Designing a minibinder for galectin-12

A tyrosine near the end of the galectin domain of human galectin-12 offers a binder an aromatic ring, a hydroxyl group and a stretch of backbone, within a site made mostly of strands.

Target sequence: CSHALPQGLSPGQVIIVRGLVLQEPKHFTVSLRDQAAHAPVTLRASFADRTLAWISRWGQKKLISAPFLFYPQRFFEVLLLFQEGGLKLALNGQGLGATSMNQQALEQLRELRISGSVQLYCVHS

Starting 72-residue minibinder: SSFSPETRKFFKKLLKLSKKYGLKKDEDIKKLAKKLAKEMGIKLSDDNIRLFVYMVLNAMKGEKTLREMRGQ

Predicted starting complex, target first:
């Protein structure tokens, strides 16, 4: 699933992803992509080892130290708050941390892509 | 596979009214959901009602967390 960001993102903007985890989930990702189709930041949920992580453009993985709050056949809400130095994450209403991204990189983002073992209810920006 | 426009309208209204009435408990939101579904002519199973109640609770918690994150 793809959601366009024609002017990129600026501080204060919020993206909300609401969906349903499928019956036998393997993983899902929420990726922010630029015009060159690079994904400077990706949020990845992996059900096999129950981990949540930020994935960099080069595949570097930074684990998010938090309870894994995704369950088969249950709704979830991912909230991304964009700030000058990066973005903050809340999952199911629980703030989980932040990752760095400079403002120029935010302005170059053009697409939000959600892939994997979820059915989307809505995406708001 | 996405939710119908009718279902999205129901969720938005349920969330709005739950916030207006200050509802915090599953049971109170469930009562409102059943009443609202009748008023809107929407047939919902007990499982669907529980799902919407969970979604409303989640959305309200998310709004609170957003305010806290913005204050930091």
């Amino acid at each position: 699933c793809s959601h366009a960001l024609p002017q990129g993102l600026s501080p204060g903007q919020v993206i909300i992803v609401r969906g349903l985890v499928l019956q036998e989930p393997k993983h899902f990702t929420v990726s922010l992509r630029d015009q060159a189709a690079h994904a400077p930041v990706t949020l990845r949920a992996s059900f096999a080892d129950r981990t949540l992580a930020w994935i960099s453009r080069w595949g570097q993985k930074k684990l998010i130290s938090a309870p894994f709050l995704f369950y088969p056949q249950r709704f979830f809400e991912v909230l991304l708050l964009f700030q000058e130095g990066g973005l903050k994450l809340a999952l199911n209403g629980q703030g989980l941390g932040a990752t760095s991204m400079n403002q120029q990189a935010l302005e170059q983002l053009r697409e939000l892509r959600i892939s994997g073992s979820v059915q989307l209810y809505c995406v708001h920006s | 596979s996405s939710f119908s426009p009718e279902t999205r309208k129901f969720f938005k209204k349920l969330l709005k009214l739950s916030k207006k009435y200050g509802l915090k408990k599953d049971e109170d939101i469930k009562k409102l959901a059943k009443k609202l579904a009748k008023e809107m002519g929407i047939k919902l199973s007990d499982d669907n009602i529980r799902l919407f109640v969970y979604m409303v609770l989640n959305a309200m918690k998310g709004e609170k967390t957003l305010r806290e994150m913005r204050g930091q």

All structures here are computed, and each edit's effect is inferred from those predictions rather than measured.

The binder's opening loop and first helix meet that tyrosine, target Tyr121, while its third helix runs from target Phe75 to Leu81. Edits and numbered positions always refer to the binder.

Q: Do you think E6K, D47R and M69W push affinity up or down?

A: Sharply up, by prediction, making this variant the current lead. Late in the third helix, Met69 rests on target Leu81, Lys88 and Ala90; tryptophan also covers Leu79, Leu89 and Gly95. Its broad ring plausibly suits this largely nonpolar patch. Binder Lys6 makes no lasting contact and Arg47 only grazes target Gln73, though no edit is isolated here.

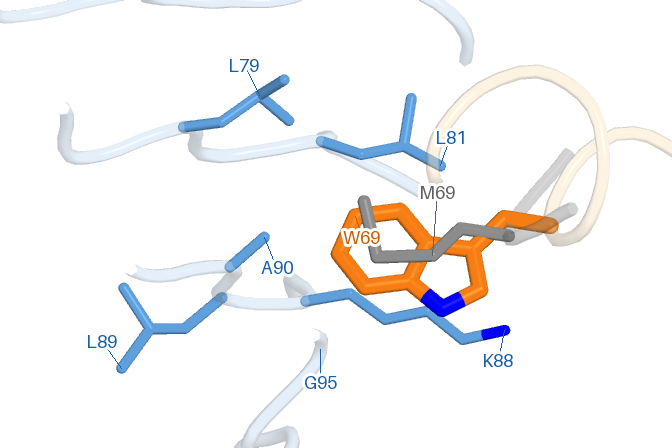
M69W beside target Leu79, Leu81 and Lys88, with the old side chain gray, the new orange and target residues blue. The close-ups each come from a single predicted structure, whose polar contacts are dashed; the discussion ignores those that don't recur across predictions.

Q: Does N58Y make the binder stickier?

A: Yes, slightly stickier in the model, and the edit is kept. Midway along the third helix, asparagine hydrogen-bonds to target Asn92. Tyrosine gives up that bond but lies against both Asn92 and Phe76, perhaps a marginally better trade.

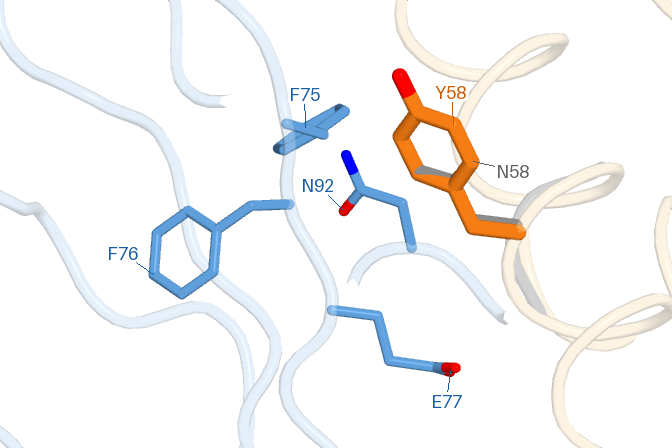
N58Y near target Phe76 and Asn92.

Q: Assume R8M, K61N, T65V and R70S are introduced. Is binding predicted to drop?

A: Yes, it is predicted to drop, so the current lead stays. Binder Arg8, Thr65 and Arg70 hydrogen-bond to the target backbone at Tyr121, Gly93 and Gly12, respectively. Their replacements lose these bonds, a likely shared cause, while position 61 still meets target Gly93.

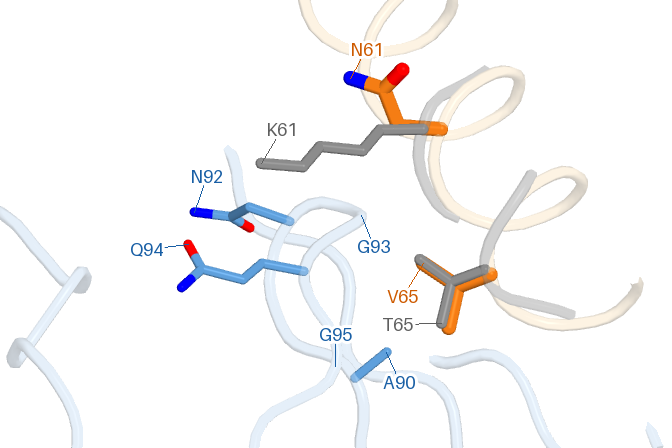
T65V and K61N near target Gly93 and Gln94.

Q: Would a variant with S2N, R8K, M55L and Y58N outcompete the current lead?

A: Yes, it is predicted to, and it takes over. In the opening loop, the backbone of Asn2 gains a hydrogen bond to target Tyr121. Binder Lys8 and Leu55 preserve their predecessors' contacts, while restoring Asn58 gives up target Phe76. The new bond or leucine's shape may help, but their effects cannot be separated.

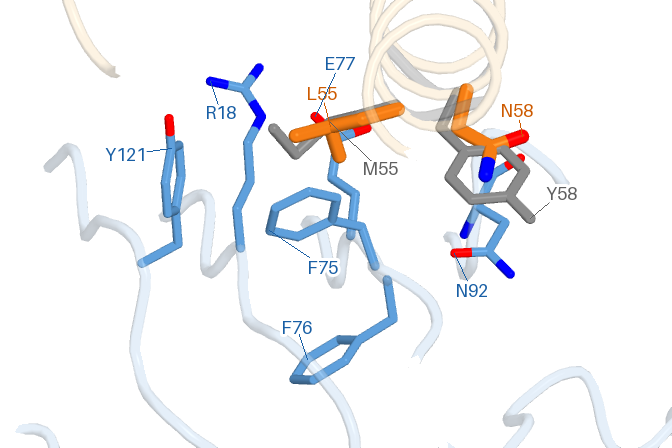
M55L and Y58N near target Arg18, Phe75, Asn92 and Tyr121.

Q: Which way do L51N, Y54D, L55N and W69M push affinity?

A: Neither way, the model suggests, and the current lead stays. Methionine covers less target surface than tryptophan. Earlier in the helix, however, Asn51 and Asn55 form hydrogen bonds around target Phe75, and binder Asp54 makes a salt bridge with target Arg74. These polar gains may offset the lost ring.

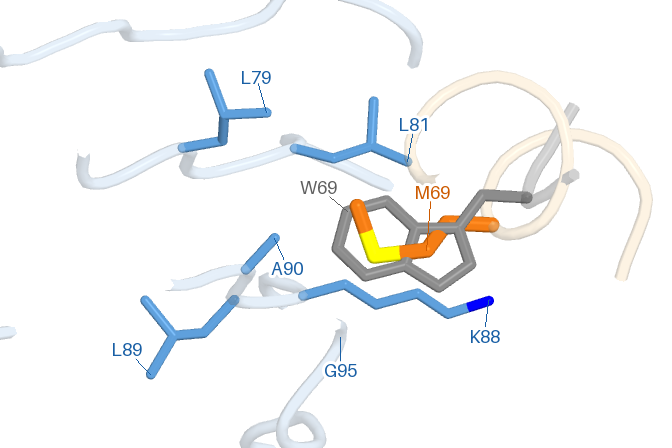
W69M near target Leu81 and Lys88.

Q: Does L51N alone make the binder stickier?

A: No, it is predicted to be about equally sticky and is not kept. Leucine leans on target Arg74 and Phe75; asparagine retains Phe75 and bonds to the backbone of target Gln73, apparently an even exchange.

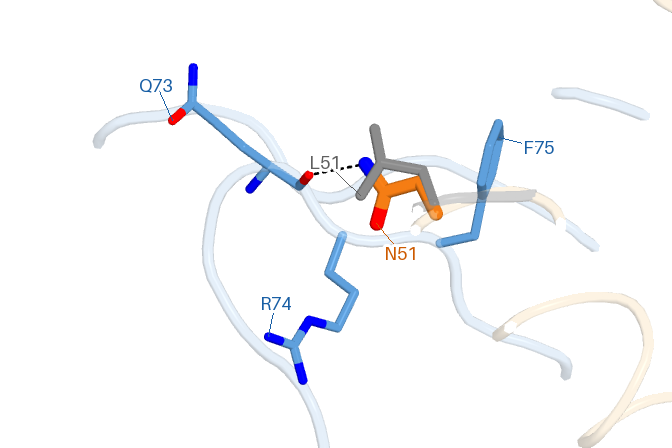
L51N beside target Gln73, Arg74 and Phe75.

Q: Suppose F3M, L55V, A59R and K61T are made. Is binding predicted to drop?

A: Yes, it is predicted to drop steeply, and the variant is discarded. In the current lead, Phe3 and Leu55 both press on target Tyr121, and binder Ala59 sits near target Arg18 and Glu77. Lost packing or crowding by arginine could matter, but the binder cannot be placed reliably, so no new contacts explain the result.

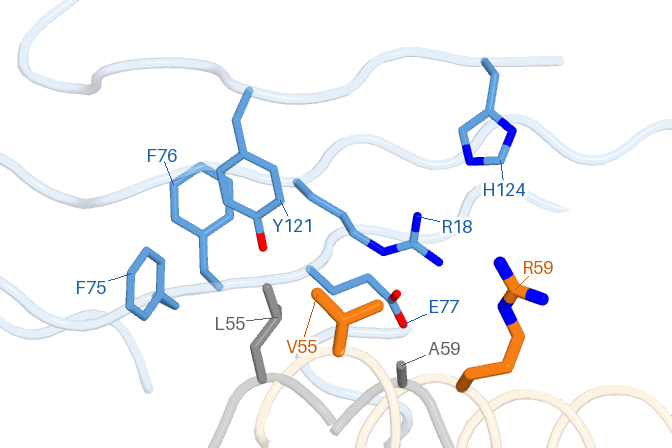
L55V and A59R near target Arg18, Glu77 and Tyr121.

Q: Would a variant with F52H, Y54D and R70M outcompete the current lead?

A: Plausibly not; they are modelled as evenly matched, so nothing is carried forward. Histidine keeps phenylalanine's contact with target Phe75 and adds a hydrogen bond to Tyr121. Aspartate turns packing against target Arg74 into a salt bridge, while methionine loses the bond to target Gly12. Gains and losses may cancel.

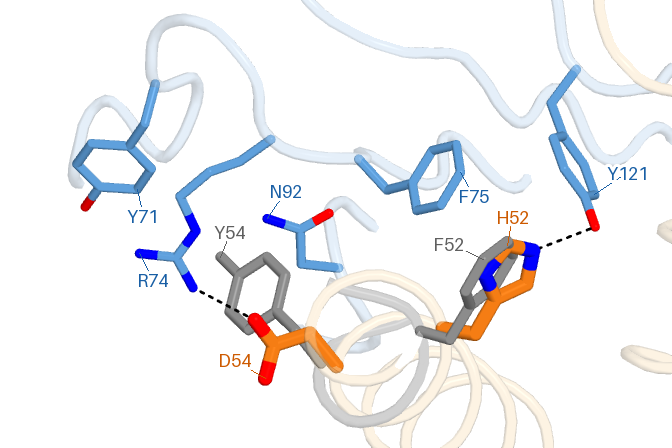
F52H and Y54D near target Arg74, Phe75 and Tyr121.

Q: In your view, does W69L move affinity up or down?

A: Far down, by prediction, so tryptophan stays. Leucine still reaches target Leu81 and Lys88 but loses Leu89, Ala90 and Gly95. This lone edit suggests that being hydrophobic is not enough here, and that the ring's breadth matters.

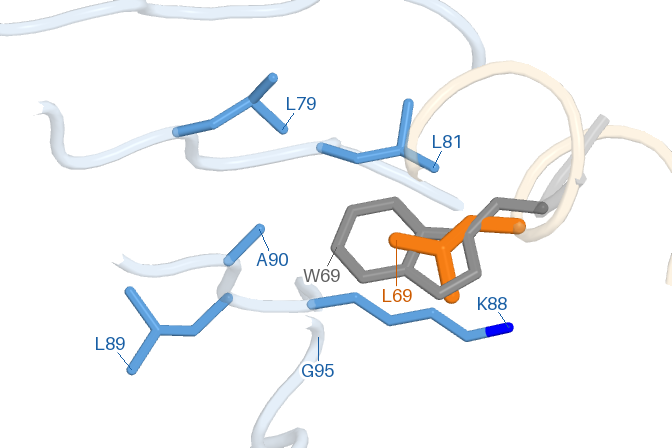
W69L near target Leu81, Lys88, Ala90 and Gly95.

Q: Do Y54V, N58Y, W69Q and R70N make the binder stickier?

A: No, far less sticky in the model, and none is kept. These third-helix positions previously touch target Arg74, Asn92, the Leu81 patch and Gly12. The new arrangement is too uncertain to read, though replacing tryptophan with smaller, polar glutamine is a reasonable suspect.

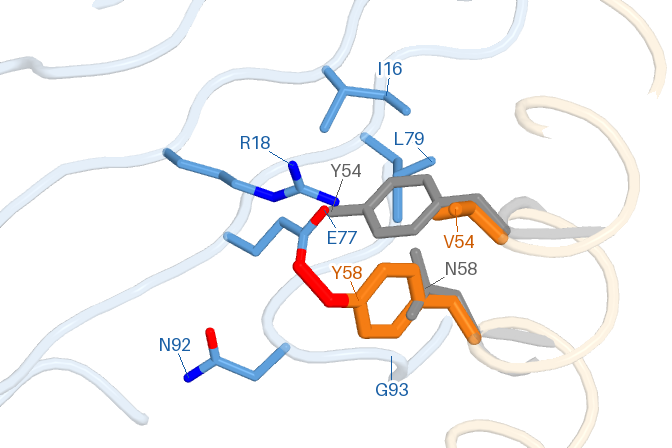
N58Y and Y54V near target Arg18, Glu77 and Asn92, with the old binder laid onto the new pose.

Q: Assume L51N, F52H and R70M are combined. Is binding predicted to drop?

A: No, it is predicted to stay level, and the current lead remains. Asparagine and histidine add hydrogen bonds to target Gln73 and Tyr121, while methionine swaps the bond to target Gly12 for packing against Gly12 and Leu81. Again, new polar contacts bring no evident net gain.

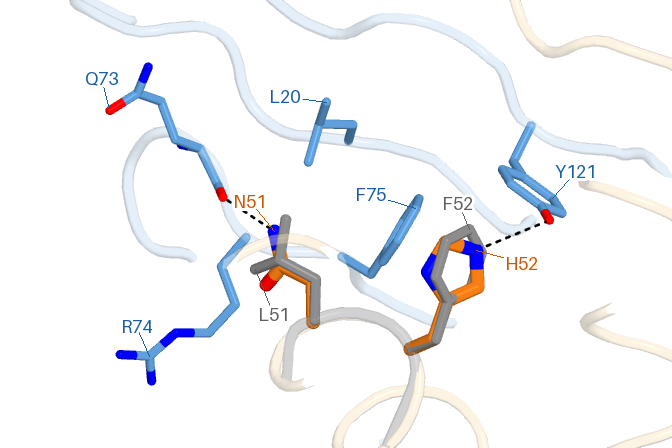
L51N and F52H near target Gln73, Phe75 and Tyr121.

Q: Would a variant with F52H, L55Q and W69M outcompete the current lead?

A: No, it is expected to lose and is set aside. Glutamine keeps leucine's partners and histidine bonds to target Tyr121, but methionine lets go of target Leu89, Ala90 and Gly95. That loss may be insufficiently compensated here.

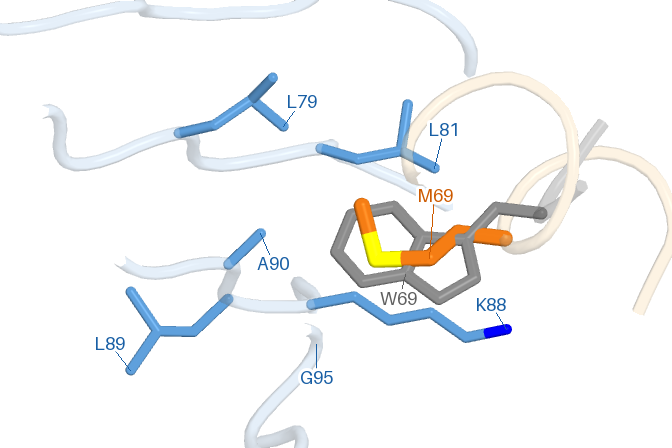
W69M beside target Leu81, Leu89 and Ala90.

Q: Would you say F3S, F11E, N58S and R70M raise or lower affinity?

A: They lower predicted affinity greatly and are dropped. Binder Phe3 lies against target Leu20 and Gln119 through Tyr121, and the first helix's Phe11 against target Arg18. Polar replacements may undo that packing, but the model finds no dependable placement to confirm it.

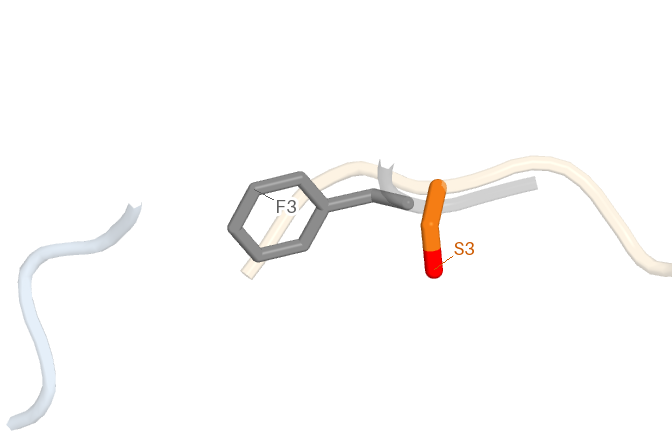
F3S, with the old binder laid onto the new pose and no target residue close enough to draw.

Q: Do I42L, L55M and W69M make the binder stickier?

A: No, it is computed to be much less sticky, so the current lead holds. Loop position 42 has no stable target contact either way, and position 55 keeps its partners. Binder Met69 makes backbone hydrogen bonds to target Gln83 and Lys88 but covers less of the patch, probably the main cost.

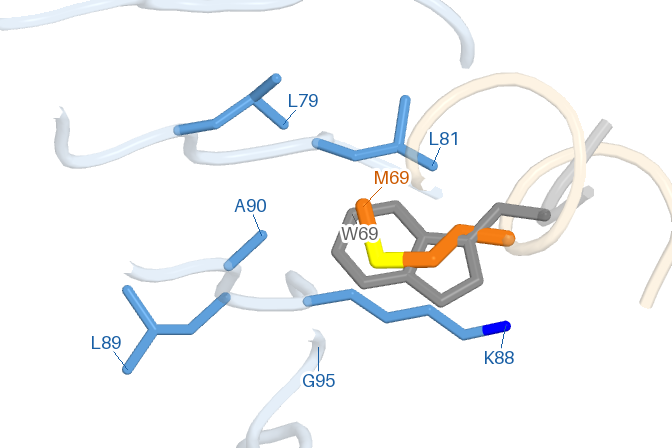
W69M near target Lys88, Leu89 and Gly95.

Q: Suppose L51M, G62T and W69Y are introduced. Is binding predicted to drop?

A: Yes, a large drop is predicted, and the edits are rejected. Methionine trades target Arg74 for Tyr121. Threonine meets target Glu77 and Leu79, which glycine only brushes. Tyrosine bonds to the backbone of target Leu89 and Leu96 but loses Ala90 and Gly95. Given these gains, the contacts do not readily explain the drop; the smaller ring or added bulk at position 62 may contribute.

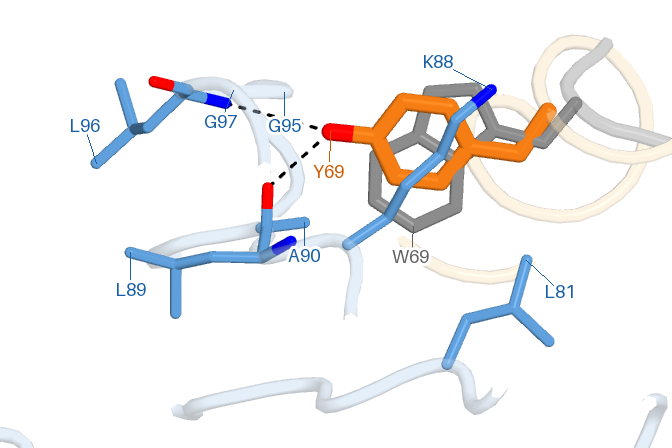
W69Y near target Leu81, Leu89 and Leu96.

The best design overall is the fourth variant, which carries S2N, E6K, R8K, D47R, M55L and M69W. Its interface is confidently modelled, and it is predicted to bind far better than the start.

Final sequence: SNFSPKTKKFFKKLLKLSKKYGLKKDEDIKKLAKKLAKEMGIKLSDRNIRLFVYLVLNAMKGEKTLREWRGQ

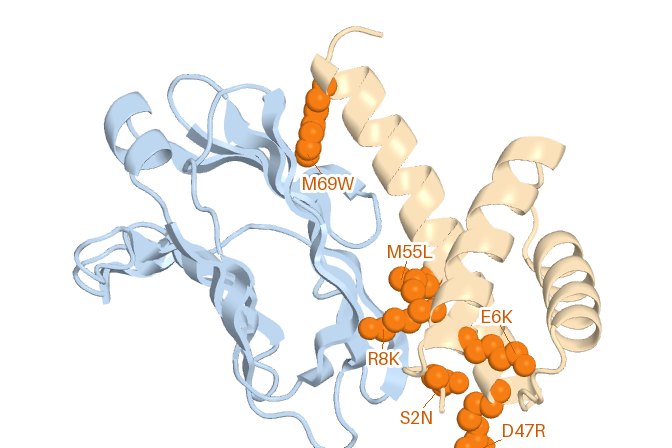
The final complex, with the target pale blue, the binder pale orange and side chains that differ from the start as orange spheres.

Above all, the predictions favor tryptophan at binder position 69, spread across target Leu81, Lys88, Leu89, Ala90 and Gly95. Less certainly, since the evidence comes from combined edits, they favor phenylalanines at positions 3 and 11, leucine at 55, and side chains at 8, 65 and 70 that hydrogen-bond to the target backbone. Positions 51, 52 and 54 accept polar residues without clear gain. The predictions argue against shrinking position 69 and, more tentatively, against removing the early aromatic rings or enlarging positions 59 and 62.